A nanobody against a cupredoxin family copper-binding protein

We begin with a nanobody that sits against its target, a cupredoxin family copper-binding protein from Pseudomonadota, using its framework as well as all three CDR loops.

Here is the target: MIPMRFTPLKARLRTASFALIAGLGLALAGQAAGAPGAVQVTIKDFDFQPMAVSVPVGGSVTWKNLDGEPHTVTSTDGSFRSAALDEDDTYTFKFSKPGVYSYICTIHPKMRATITVK

And here is the starting design: QVQLVESGGGVVQTGDSLMLSCTVSGHTLSDNLIGWFRQTPRKQREFVAAIVVGNGLPIYGNSVKGRFTVSRDNAKNMVYLRMNSLKPEDTAVYFCAVTAEDDDPDSSKPYWRYWGQGTQVTVSS

The two are predicted to dock like this:
């Protein structure tokens, strides 16, 4: 029995859908749209967007959650792990070792993606 | 149908510890999550912590990591939130919630499907 006074969080997501992608990309060093050493991944509609990205060694990735549901960014090999990200929260990780890193949302483990570092 | 009852709220002082309990009545599966959210009048609900029923994997919000611990007793269908080093900013109504099954196709319903009534925690300066 869910009390009727609690509304679903989905109805509150409308304000953050599009504006945040551009802002984060421009705050980081070095690039036109989508700077090469500073890549953004949007978490939206229970997906990581884009699902595969590349950064150079020493490059950073920033995730931003645009869903009204909490999500995590957790590597399968244990090399990075965010706290839960509420709506509009971000997480940034800098990659120092080459390789391919698979990660998931631990709340929704079918959400999967990769980072290639070369 | 799942029903949730929170308990253990109250008034405490800054720096105190408090433990909340959530009793989950009804059917839960190993891939469900049981979690804690909190709400103040001026903010959207904030995720606090959750645990995967089957494997005990804990998940924490950034503002509580290192201070709060979530744990479970699957035999009793209970989840606990131990809150240490409480601050006035932790003052809120705390809600227990349980997810739908993974990948529920009914997108008109929220993934955090079942909610308790909430329990007040007040941390005095």
């Amino acid at each position: 029995m869910i009390p009727m006074r609690f509304t679903p969080l989905k109805a509150r997501l409308r304000t953050a859908s599009f504006a945040l992608i551009a802002g984060l990309g421009l705050a980081l060093a070095g690039q036109a749209a989508g700077a090469p050493g500073a890549v953004q991944v949007t978490i939206k509609d229970f997906d990581f967007q884009p699902m595969a990205v590349s950064v150079p060694v020493g490059g950073s990735v920033t995730w931003k959650n645009l869903d009204g549901e909490p999500h995590t960014v957790t590597s399968t090999d244990g090399s990075f792990r965010s706290a839960a990200l509420d709506e509009d929260d971000t997480y940034t990780f800098k990659f120092s070792k080459p390789g391919v890193y698979s990660y998931i949302c631990t709340i929704h483990p079918k959400m999967r993606a990769t980072i290639t570092v070369k | 149908q799942v029903q949730l009852v929170e308990s253990g709220g109250g008034v405490v002082q800054t720096g105190d510890s408090l433990m909340l309990s959530c009793t989950v009545s009804g059917h839960t599966l190993s891939d469900n999550l049981i979690g804690w959210f909190r709400q103040t009048p001026r903010k959207q609900r904030e995720f606090v912590a959750a645990i995967v029923v089957g494997n005990g994997l804990p998940i924490y919000g950034n503002s509580v990591k290192g201070r709060f611990t979530v744990s479970r007793d699957n035999a009793k269908n209970m989840v606990y939130l131990r809150m240490n080093s409480l601050k006035p900013e932790d003052t809120a109504v705390y809600f227990c919630a349980v997810t739908a099954e993974d990948d529920d196709p009914d997108s008109s319903k929220p993934y955090w499907r079942y909610w308790g009534q909430g329990t007040q925690v007040t941390v005095s300066s």

Structures and binding effects alike are a prediction model's presumably reasonable guesses, not measurements. Numbering is sequential along each chain, with no antibody scheme.

In the binder's framework, F37 and F47 rest on target P70, and Y60 pairs its backbone with target A84. The binder's L33 in CDR1 and L57 and I59 in CDR2 cover the patch formed by target T106 and I107, while its CDR3 residue Y111 meets target E69 and H108. Each step alters the best binder so far, which we call the reference.

Step one puts P110G and Y111E into CDR3, and computed binding goes down sharply. The proline lay against target P8 and the tyrosine against target H108; now the binder cannot be placed reliably. A looser loop and an acid near target E69 could both contribute.

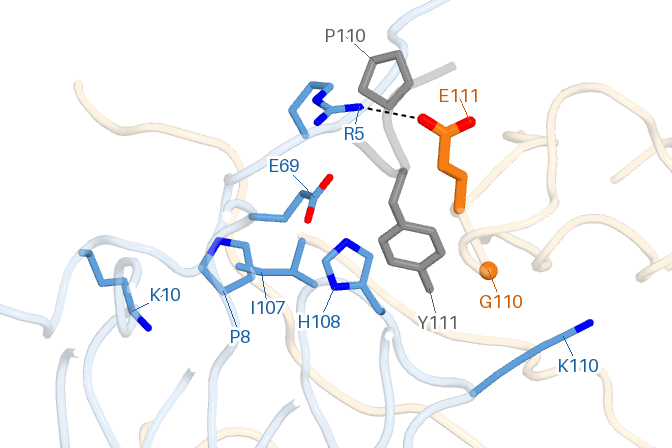
Y111E and P110G near target P8, E69 and H108, with old side chains gray, new ones orange and target residues blue. Each close-up shows one of several predicted models, with close polar atoms joined by dashes; some don't hold up in repeat predictions, and the text doesn't count them.

Step two combines P58F, I59T, S108N and P110S, and is computed to be very unfavorable. The new T59 hydrogen-bonds to target T106, and N108 to target F46 and D47. But the binder shifts and both framework phenylalanines leave target P70, a loss the new bonds apparently cannot repay.

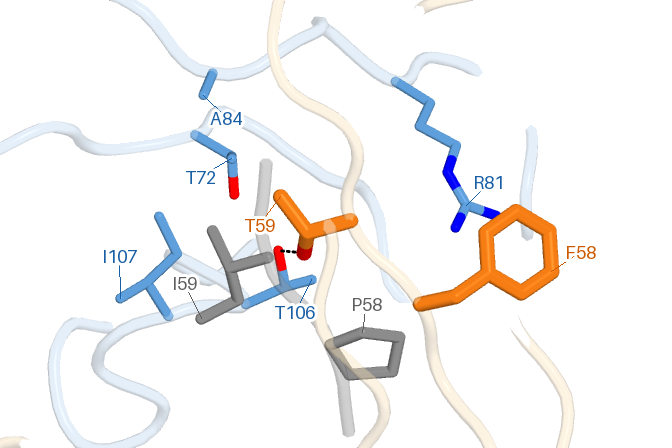
I59T and P58F near target T72, R81, T106 and I107.

Next, L57V, I59V, R113S and Y114W are expected to reduce affinity greatly. Both shorter CDR2 side chains lose target T106, and binder F37 comes off target P70. The new CDR3 residues find no lasting partner.

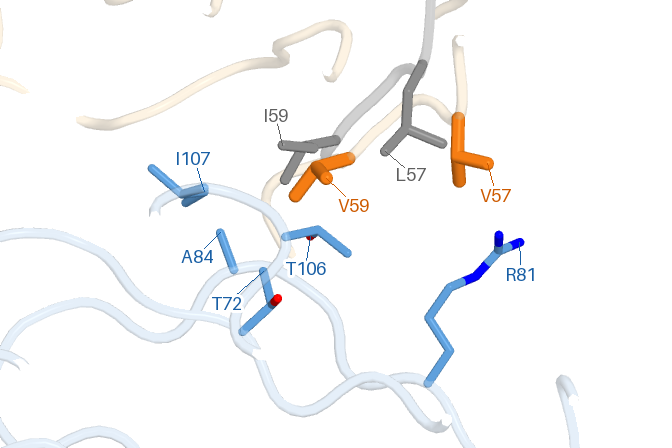
I59V and L57V near target R81, T106 and I107.

With K109W and P110F in CDR3, computed binding goes down. Neither ring settles on the target, and the proline's contact with target P8 disappears, as does the hydrogen bond from binder F47 to target D86.

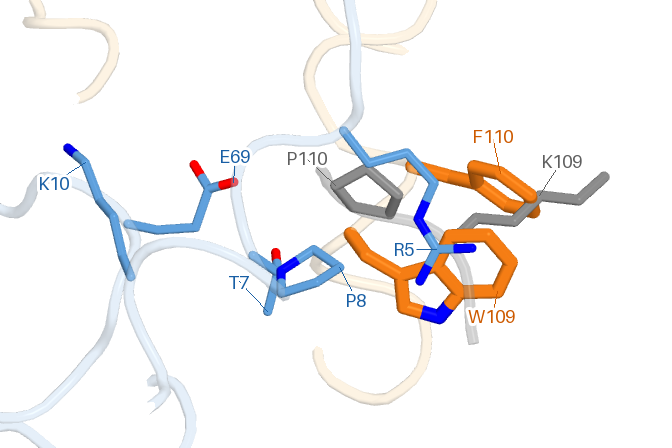
K109W and P110F near target P8, K10 and E69.

Step five, L33M, I59T, S108Q and R113D, is computed to be strongly unfavorable. The old leucine and isoleucine both touched target I107, so disturbing that nonpolar cover may matter, but there is no dependable new arrangement to inspect.

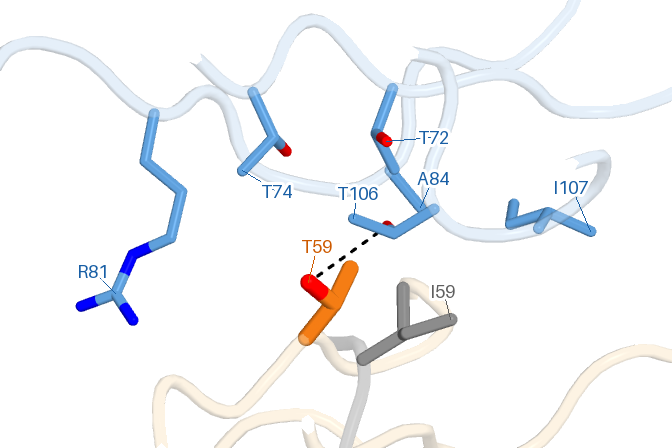
I59T near target T72, T106 and I107.

Step six pairs T28I in CDR1 with S108K in CDR3 and is expected to enhance affinity. Neither new residue holds the target steadily, and binder D102 leaves target K110 as the nanobody resettles, so the contacts do not explain the gain. Both substitutions enter the reference.

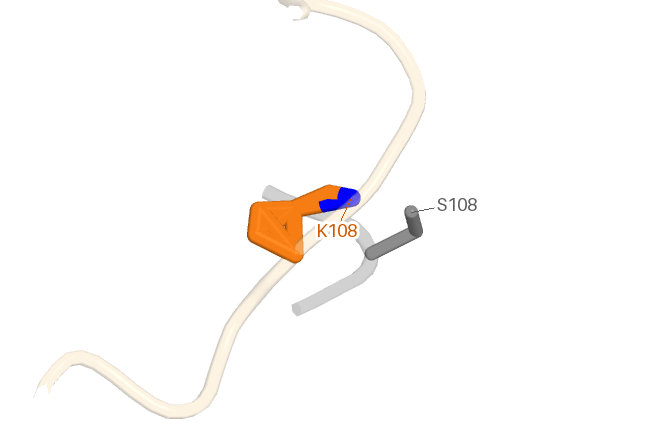
S108K, with the old binder laid onto the new pose and no target residue close enough to draw.

L57W with E101Y sends computed binding down. Leucine rested on target T106, whereas tryptophan, perhaps too bulky for that spot, only grazes target R81. The CDR3 tyrosine loses the glutamate's faint contact with target K110.

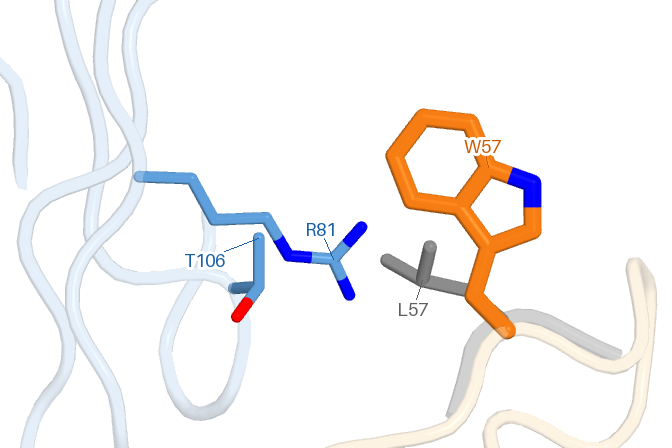
L57W near target R81 and T106.

Step eight, L33I and Y111M, is expected to reduce affinity. Binder position 33 still touches target I107, but methionine gives up the tyrosine's packing against target I107 and H108. The missing ring is the likelier cause.

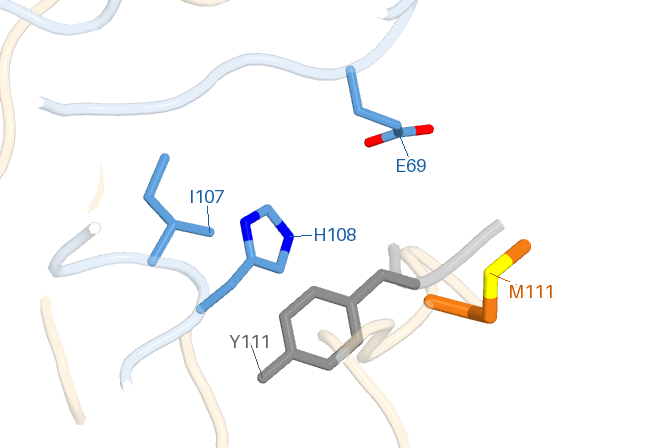
Y111M near target E69, I107 and H108.

For I59Q and Y111R, computed binding goes far down. Both original residues lay against target I107, and with polar and charged replacements no trustworthy complex emerges. Burying such groups beside an isoleucine is plausibly costly.

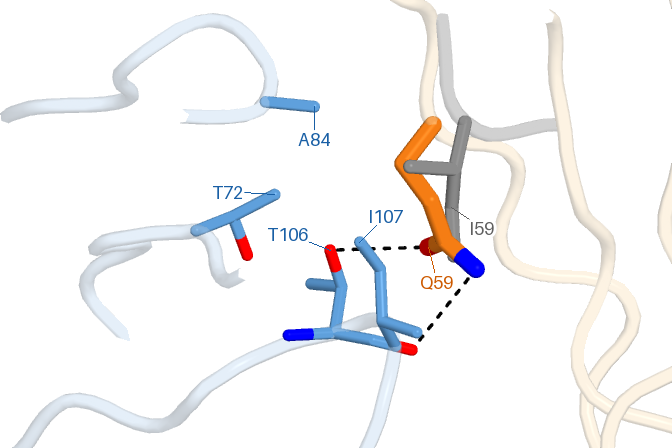
I59Q near target T72, T106 and I107.

Step ten brings L29S, P110T, W112F and R113Y, and is computed to be favorable. Where the tryptophan touched target F6, F112 lies on target P70 and makes a backbone hydrogen bond to target E69. T110 adds one to target H108, perhaps helped by removing proline's constraint. In the shifted complex, binder K108 forms a salt bridge with target D47, and binder K109 leans on target F46. Binder positions 29 and 113 remain unengaged. All four substitutions carry forward.

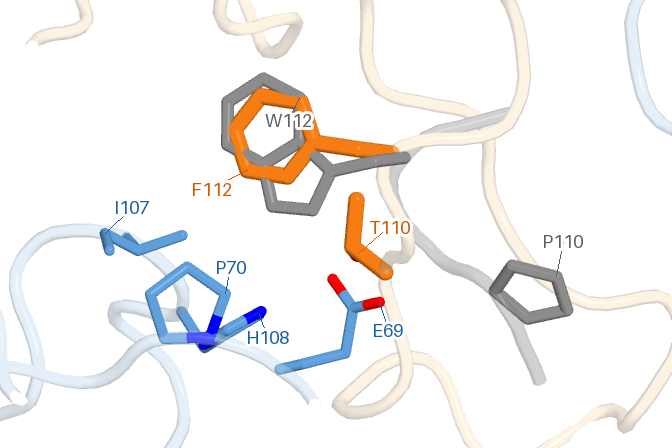
W112F and P110T near target E69, P70 and H108, with the old binder laid onto the new pose.

With L33A and Y113R, computed binding goes up. Alanine gives up the contact with target I107, and the restored arginine has no stable partner. The binder's R45 does move away from target R12, so relief of repulsion is a possible explanation. This becomes the reference.

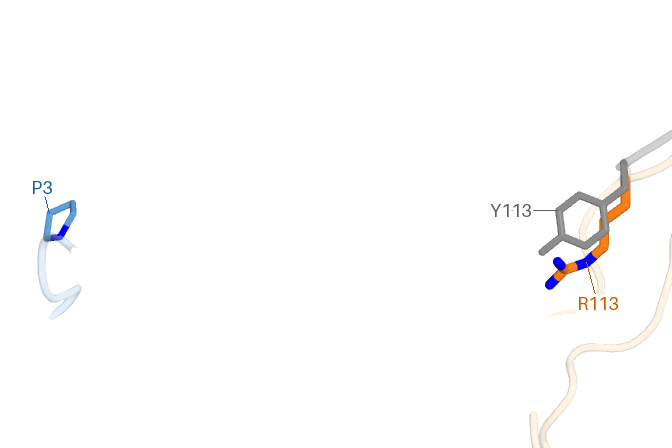
Y113R near target P3.

Step twelve, S30N, E101D, D102S and T110Y, leaves computed binding about level. The first three positions have no regular contact, and tyrosine keeps the backbone bond to target H108, which seemingly does not require threonine. Binder K109 gains a salt bridge to target D45, but the reference stands.

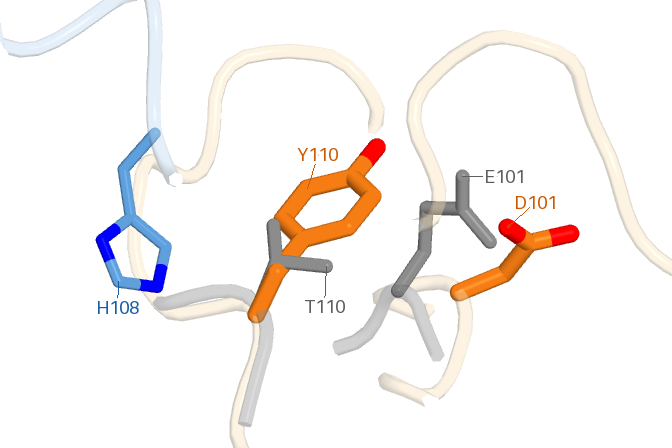
T110Y and E101D, with target H108.

K109L, T110L, Y111L and F112Y together are expected to reduce affinity severely. This CDR3 stretch held target F46, E69, P70 and H108, and once it is rewritten no convincing fit is found. We cannot single out one substitution.

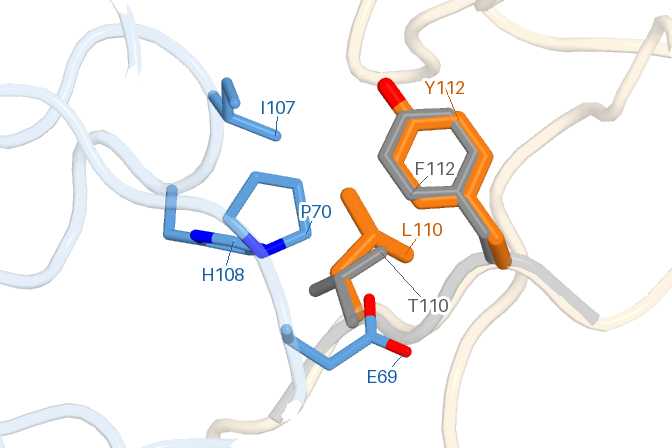
T110L and F112Y near target E69, P70 and H108, with the variant laid onto the earlier design's pose.

Step fourteen, I59L and S107L, is computed to be unfavorable. L59 keeps target I107 but trades target T106 for T72, and L107 holds nothing. The binder moves and its K108 loses target D47 and M111, which may account for the cost.

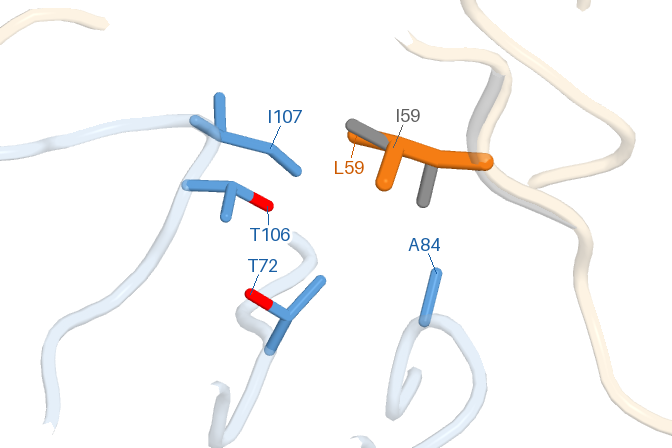
I59L near target T72, T106 and I107, with the old binder laid onto the new pose.

With L57I, T99H, Y111F and F112V, computed binding goes down steeply. H99 reaches target I107 and F111 stays on target F46. However, I57 loses target T106, and V112 keeps neither target E69 nor P70, suggesting that a small branched residue cannot stand in for the ring.

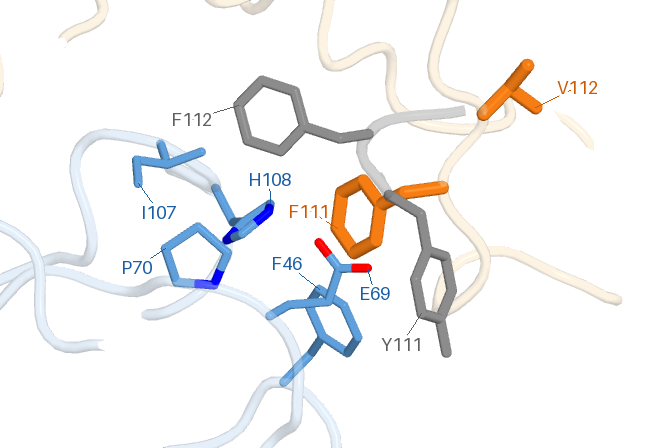
Y111F and F112V near target F46, E69, P70 and H108.

Step sixteen joins L57I and T99H to K109Y and F112P, and is computed to be highly unfavorable. H99 and Y109 both engage target F46 and H108. Those gains apparently fail to compensate as binder position 57 again leaves target T106 and position 112 leaves target E69 and P70.

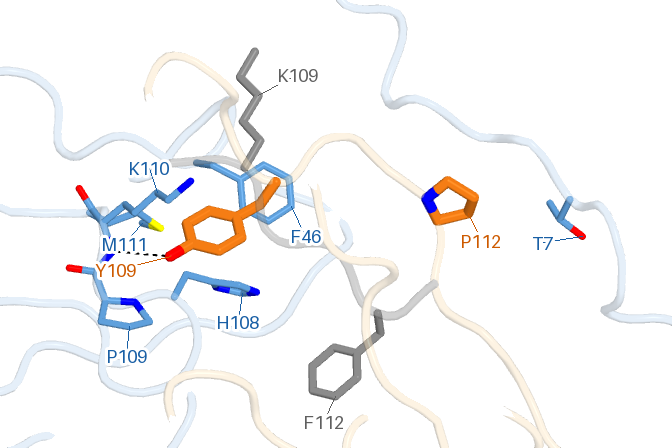
K109Y and F112P with target F46, H108 and K110, the old binder laid onto the new pose.

I59P with S107N is expected to leave affinity roughly unchanged. Proline keeps target I107 and adds target T72, while asparagine, like serine, just brushes target K110. Binder positions 57 and 59 release target T106, but binder V52 moves onto it, possibly compensating. We keep the reference.

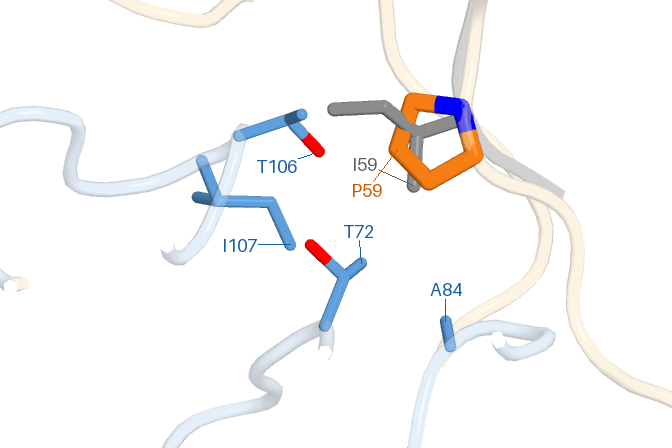
I59P near target T72, T106 and I107, with the old binder laid onto the new pose.

Step eighteen, L57F and F112I, is expected to reduce affinity greatly. F57 retains target T106 and adds target R81, but I112 lets go of target E69 and P70, and binder K108 slips off target K110 and M111. Position 112 is the stronger suspect, though it is never changed alone.

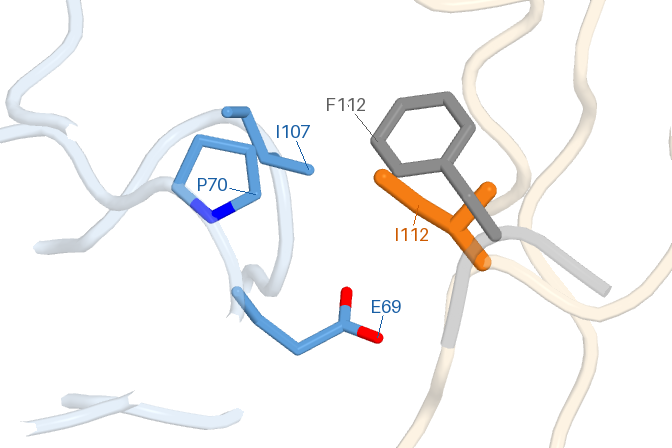
F112I near target E69, P70 and I107.

The best design is therefore the one from step eleven, with T28I, L29S, L33A, S108K, P110T and W112F. Its computed binding is far above that of the start, and its interface is predicted with confidence.

Here is its sequence: QVQLVESGGGVVQTGDSLMLSCTVSGHISSDNAIGWFRQTPRKQREFVAAIVVGNGLPIYGNSVKGRFTVSRDNAKNMVYLRMNSLKPEDTAVYFCAVTAEDDDPDSKKTYFRYWGQGTQVTVSS

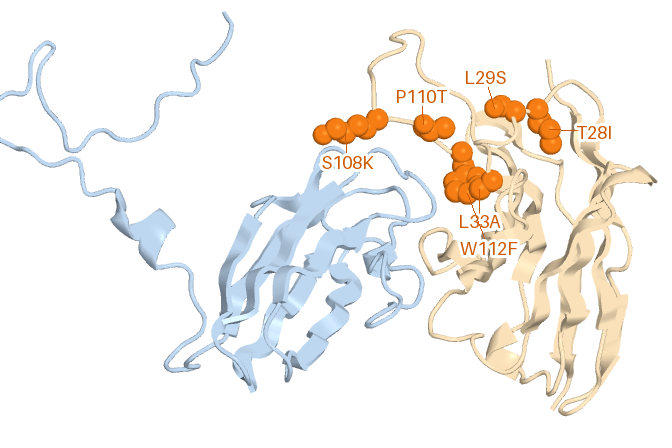
The whole final complex, target pale blue and binder pale orange, with side chains that differ from the start as orange spheres.

So what does this target want? Substitutions always came in groups, so the preferences are inferred. The predictions favor an aromatic framework face, with binder F37 and F47 on target P70 and the backbone of binder Y60 paired with target A84. They favor nonpolar cover over target T106 and I107, supplied by binder L57 and I59, with proline tolerated at 59.

In CDR3, they favor lysine at 108 to pair with target D47, K109 and Y111 against target F46, and phenylalanine at 112 on target P70. Binder position 110 bonds to target H108 through the backbone and accepts threonine or tyrosine. They argue against polar residues at binder position 59, replacing the leucine at 57, removing the rings at 111 and 112, and adding contacts at the price of these anchors.